# Reshaping a minibinder for a DUF7660 protein

The starting design was a 75-residue minibinder that laid a sheet of β-strands against a DUF7660 domain-containing protein from Actinomycetes. All structures and binding effects described here came from a structure prediction model, and none from an experiment.

Target sequence: MAWETGRFADISVRTVEQVRSQGDLADVVRCMRADLQGSGQREWENATLDRFLDALAAVAEGRTEVGKPTWSTVAELLVAATGYE

Starting design: MDIVKEIESRGLSVDALKVGNITLMRAENKKGTKRLNIQIKNGEVRLKLQSESGDRKEKVTKYSESLILEYIDLV

Predicted complex (target, then binder):
Amino acid sequence: MAWETGRFADISVRTVEQVRSQGDLADVVRCMRADLQGSGQREWENATLDRFLDALAAVAEGRTEVGKPTWSTVAELLVAATGYE
Amino acid sequence: MDIVKEIESRGLSVDALKVGNITLMRAENKKGTKRLNIQIKNGEVRLKLQSESGDRKEKVTKYSESLILEYIDLV
């Protein structure tokens, strides 16, 4: 039985919080792709491009935090978009 | 209530991601036989529990600490 949990991408929150550069961000994205190629295809809430982009717009729009976005902020948005519904 | 601490106190694994007013959590029991996904936004909570047998329990409702604890205790 495949898990259909509607989970966000299997990237540890600590890893996301430690993103400090464009290179770190690219590494996170590569890990997301690897997860999608594995169990994420069935387990992510948003495993198609259309759903992912829709969710990404929604989580980005919902961010109302003051202060400048950082590389970690971008990583958070990307990972959240995989699980947001 | 600190939902992450409640989940951890029961020996469950948890990852929680907070982006603006949205909180996403995933929890799993030690055996890997049950998983819980939680989304909190705008005073609502979405709870999805699934066992490895495929049984599912789902609720979308107004934020309720007792309901969240009820689902955590089923993992």

On the binder's first two strands, L17, V19, I22 and L24 covered a largely hydrophobic target patch that included F8, V59, V79, A80 and Y84. The rest of the interface was more polar, meeting mainly the target's N-terminal loop and its C-terminus. Each design below was compared with the parent, meaning the best design up to that point. Every swap was made in the binder.

## The polar middle of the sheet

With R35N, on strand 3, predicted affinity fell. The arginine had rested against target W3 and formed a salt bridge with target E43, whereas asparagine reached only target T5. Losing those contacts probably cost more than was gained by removing a positive charge near target R7.

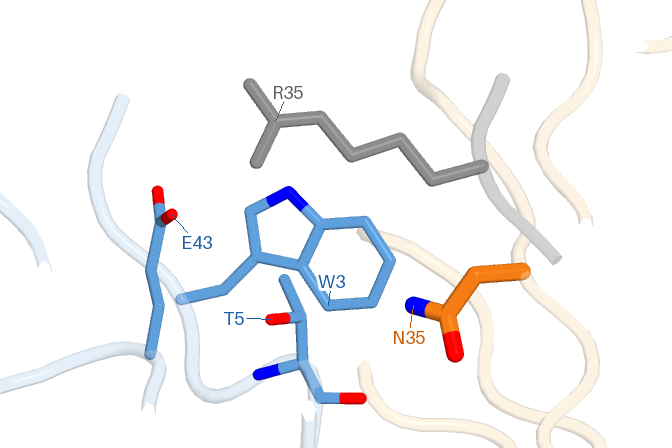
R35N beside target W3, T5 and E43, with the old side chain in gray, the new one in orange and target residues in blue. Dashes in these pictures mark polar contacts in a single prediction; the text follows the consensus of the predictions, so the two can differ.

R26Y, on strand 2, also weakened predicted binding. Arginine had paired with target D10 and hydrogen-bonded to the backbone of target F8 and A9. Tyrosine leaned on target G6 and R7 instead, apparently a poor exchange for a charged group that can donate several hydrogen bonds.

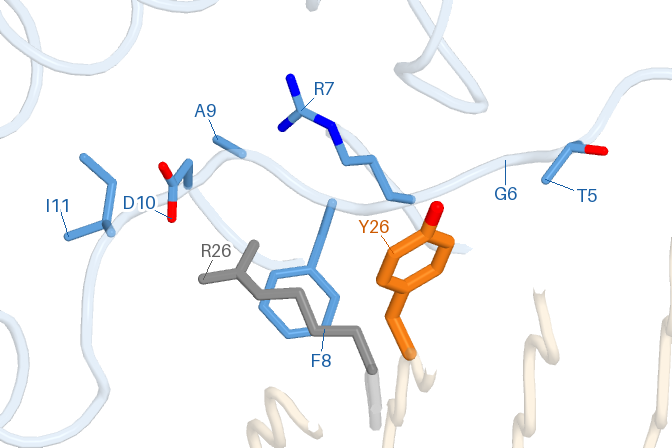
R26Y along the target loop from T5 to I11.

The paired swaps N37Q and Q39V were predicted to be deleterious. Binder N37 had hydrogen-bonded to the backbone of target T5, and binder Q39 to that of target E85. The model could not place this design reliably, so its new contacts were unknown, and neither swap could be blamed alone.

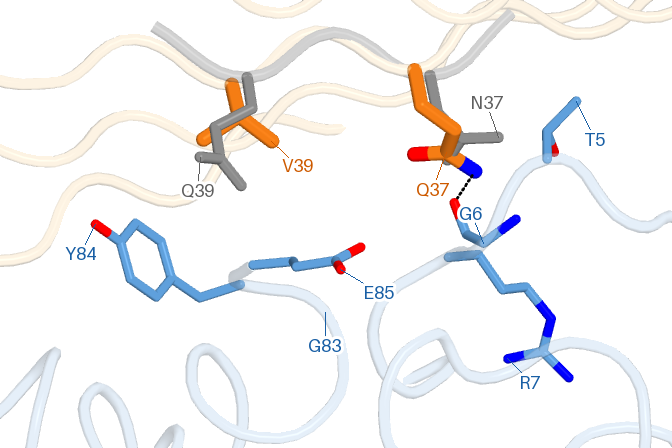
N37Q and Q39V with target T5 to R7 and G83 to E85.

## Strand 1 and the hydrophobic patch

V19R made the design far less likely to bind, by the model. Valine had sat against E76 and A80 on a target helix, and with arginine no dependable arrangement emerged. Although target E76 offered an opposite charge, the site probably could not accommodate so long and polar a side chain.

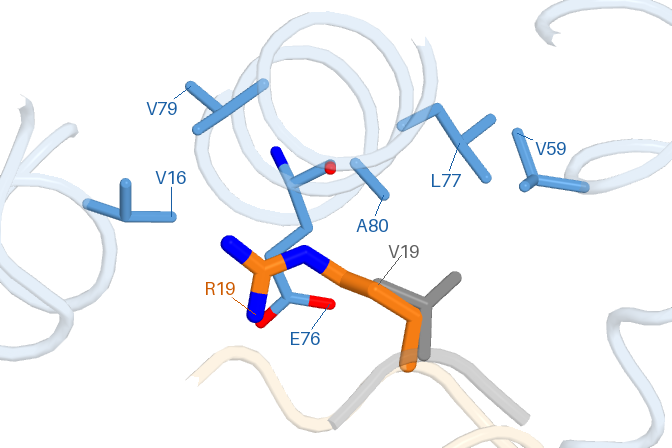
V19R among target V59, E76, L77 and A80.

After L17K, predicted affinity was much lower. Leucine had nestled among target F8, E76, V79 and A80, and the variant's placement was again uncertain. Burying a charge means stripping away its water, a plausible reason for the loss.

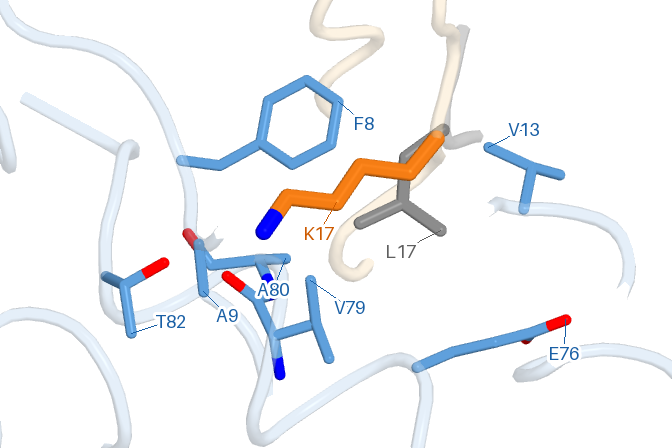
L17K, laid onto the parent's pose, near target F8, E76, V79 and A80.

Combining D15Y with K34V, on strand 3, lowered predicted affinity. Tyrosine touched target F8 where aspartate had touched target V13, while binder position 34 only grazed target W3 with either side chain. The salt bridge from binder R56 to target E4 also disappeared, though the effects of the two swaps could not be separated.

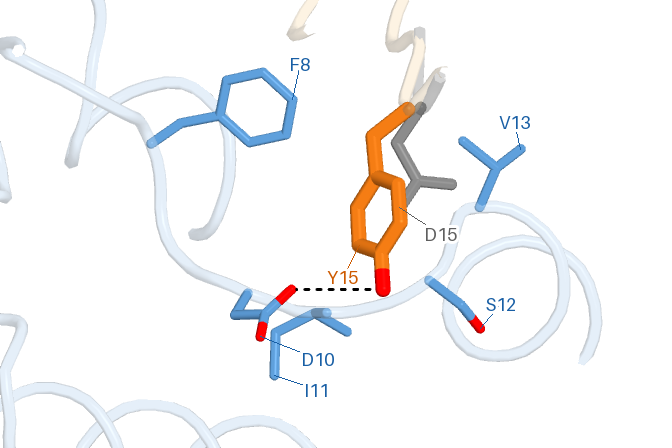
D15Y with target F8 and D10 to V13.

Predicted binding was weaker with A16L. Both alanine and leucine merely brushed target V13, so the added bulk found no new partner. Binder L24 lost touch with target G83, but the contacts offered no clear explanation.

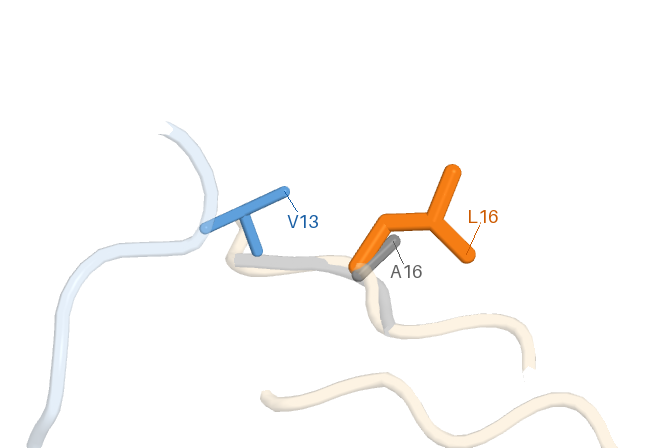
A16L next to target V13.

## Around the target's N-terminal stretch

R56K, on strand 5, was predicted to be neutral, and the starting design remained the parent. Lysine kept the salt bridge to target E4, suggesting that either positive side chain could serve here.

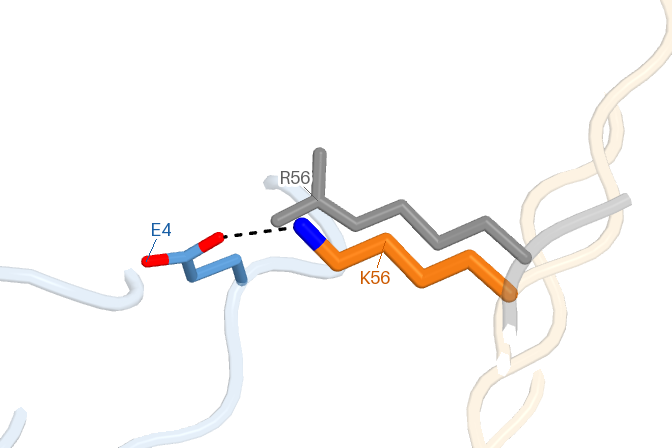
R56K facing target E4.

With D15E and the loop swap E52A, predicted affinity rose, and this design became the parent. Glutamate, one carbon longer than aspartate, kept the contact with target V13 and added a hydrogen bond to its backbone. Alanine at binder position 52 still lay against target W3, now without a charge beside the ring. Either change could have helped.

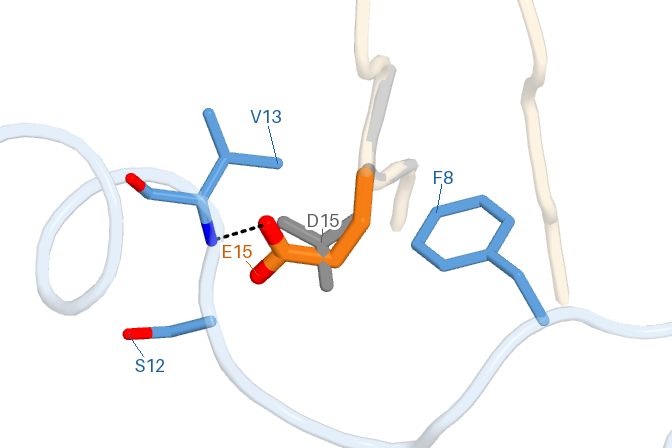
D15E near target F8, S12 and V13.

E15D together with R56K gave weaker predicted binding. Aspartate lost the backbone hydrogen bond and only skimmed target F8, S12 and V13, while lysine kept the bridge to target E4. Since R56K had been neutral in the earlier parent, the result pointed to the value of glutamate's reach.

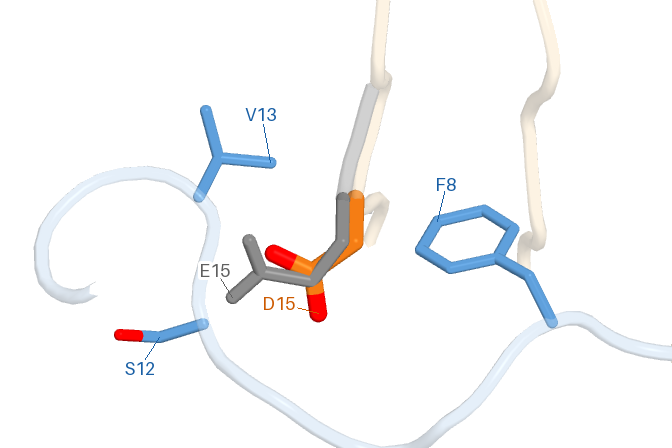
E15D near target F8, S12 and V13.

E15L and N37W were jointly predicted to be strongly deleterious, and the binder adopted a different pose. Leucine, whose side chain cannot hydrogen-bond, lay against target V13, V16, E17 and E76. Tryptophan met target F8 and A80 rather than the G6 and R7 that asparagine had touched. These greasier residues may have encouraged a poorer way of docking.

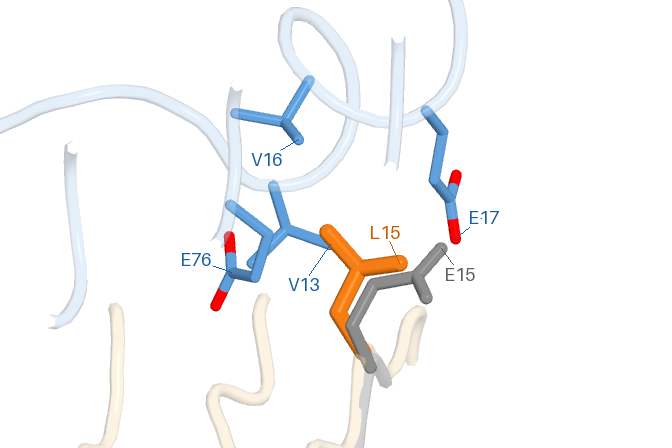
E15L with target V13, V16, E17 and E76, the old binder laid onto the new pose.

## In and around the first two strands

L12K, in a binder loop, left predicted affinity about the same and was not kept. Neither side chain made a lasting contact with the target, which probably explained why lysine was tolerated here, unlike at binder position 17.

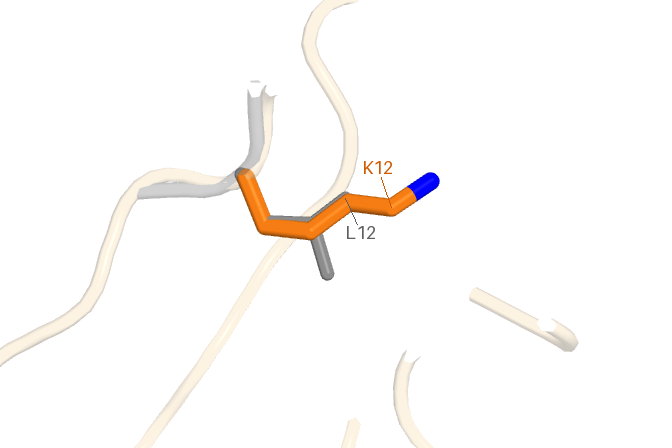
L12K, with no target residue close enough to draw.

A design carrying M25I and A27S was less likely to bind, by the model. Before and after, binder position 25 scarcely reached target F8, and position 27 had no consistent partner. Between them, however, binder R26 lost its hydrogen bonds to the backbone of target A9 and I11, so the swaps may have acted by disturbing their neighbor.

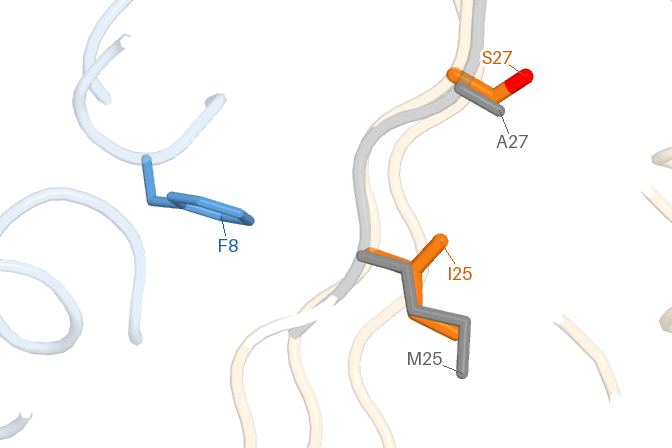
M25I and A27S near target F8.

I22V, on strand 2, strengthened predicted binding and was carried forward. Isoleucine had touched target V59 and Y84, while valine, smaller by one carbon, touched only Y84. Binder Q39 also shifted from target Y84 toward E85. The smaller residue may have let the sheet settle better, although the contacts alone did not explain the gain.

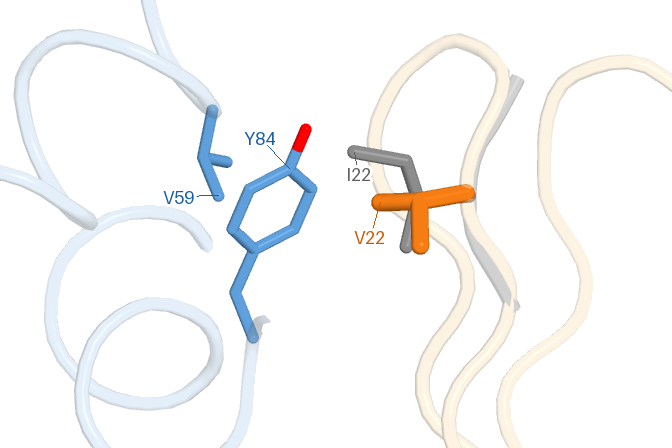
I22V with target V59 and Y84.

## The sheet opposite target W3 and E43

Pairing K18T with R35K raised predicted affinity, and both swaps joined the parent. Binder position 18 went from grazing target E76 to having no regular contact. Lysine at 35 kept the target W3 contact and the E43 salt bridge, added target T5, and no longer held its charge close to target R7. Keeping the attraction while easing the repulsion was a plausible cause, but R35K was never tested alone.

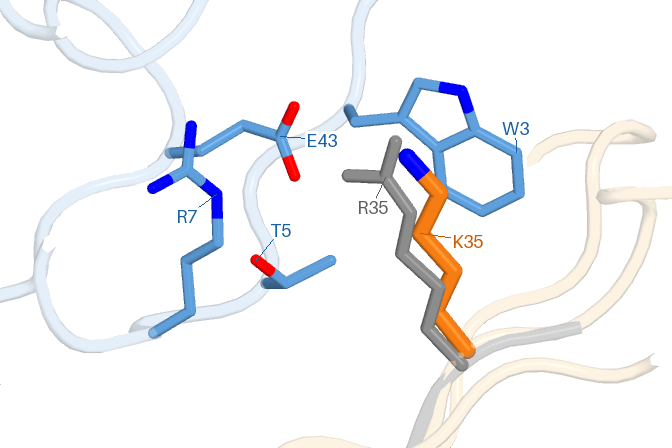
R35K among target W3, T5, R7 and E43.

Predicted affinity fell with K48T, on strand 4. Threonine sat against target T5, where the parent's lysine had only brushed target T5 and G6. However, binder K35 lost its hold on target T5 and E43, and binder R56 lost its bridge to target E4. Those losses probably outweighed the closer local fit.

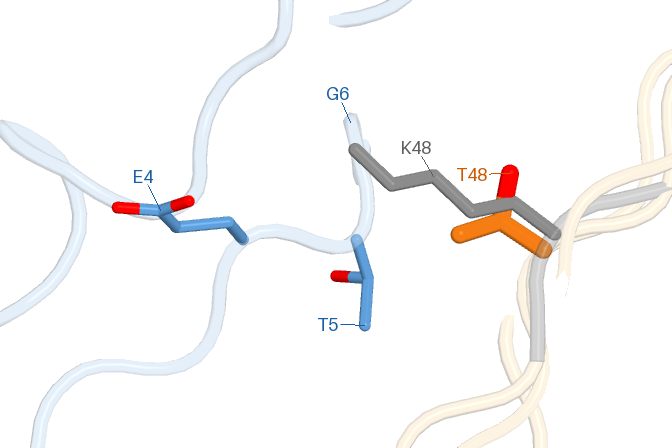
K48T beside target E4, T5 and G6.

V22I and K35R, which restored two starting residues, lowered predicted affinity. Isoleucine regained target V59, but binder V19 lost it, hinting that the two competed for the same space. Arginine gave up target T5 and again came close to target R7. This agreed with the earlier results without separating the two swaps.

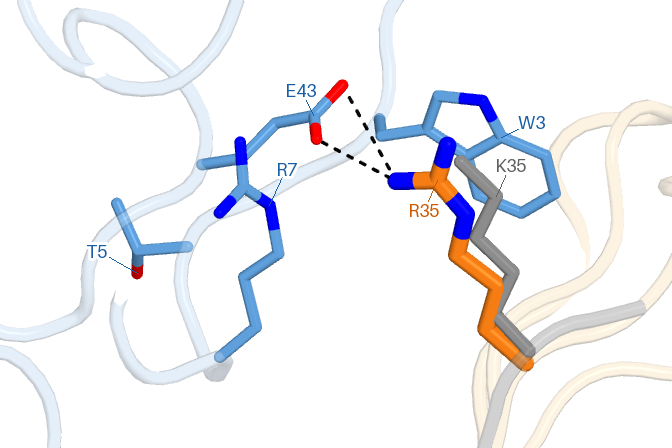
K35R among target W3, T5, R7 and E43.

## The whole interface

The best design carried D15E, K18T, I22V, R35K and E52A. Its predicted binding was far stronger than that of the starting design, and the model was confident in its interface.

Final design: MDIVKEIESRGLSVEALTVGNVTLMRAENKKGTKKLNIQIKNGEVRLKLQSASGDRKEKVTKYSESLILEYIDLV

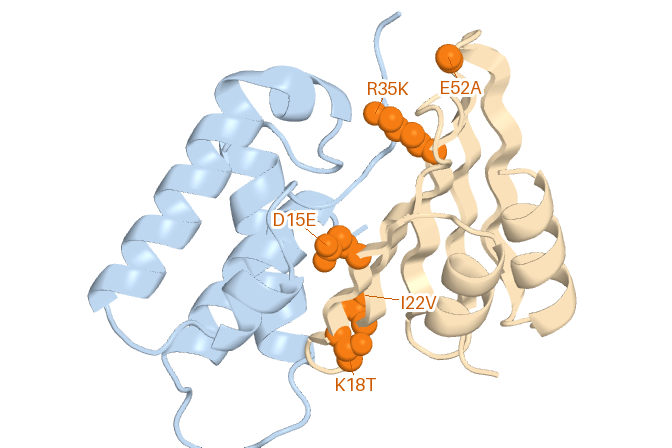
The final complex, with the target in pale blue, the binder in pale orange and side chains that differ from the start as orange spheres.

The predictions favored a compact hydrophobic group, binder L17, V19, V22 and L24, over the target patch around F8, A80 and Y84. Valine was preferred to isoleucine at binder position 22, although it touched less of the target.

Around that core, they favored polar side chains of suitable reach. Binder E15 met the backbone of target V13, binder R26 held target D10 and the nearby backbone, and binder N37 and Q39 bonded to the backbone near the target's two ends. Binder position 35 appeared to need a positive charge for target E43, with lysine in the best design. Either arginine or lysine at binder position 56 served for target E4, and alanine sufficed at 52 beside target W3.

The changes to avoid, by the model, were above all long, positive side chains at binder positions 17 and 19, and large hydrophobic residues at 15 and 37 together. Swaps that cost R26 or K35 their polar contacts were also disfavored, even when made at positions that hardly met the target themselves.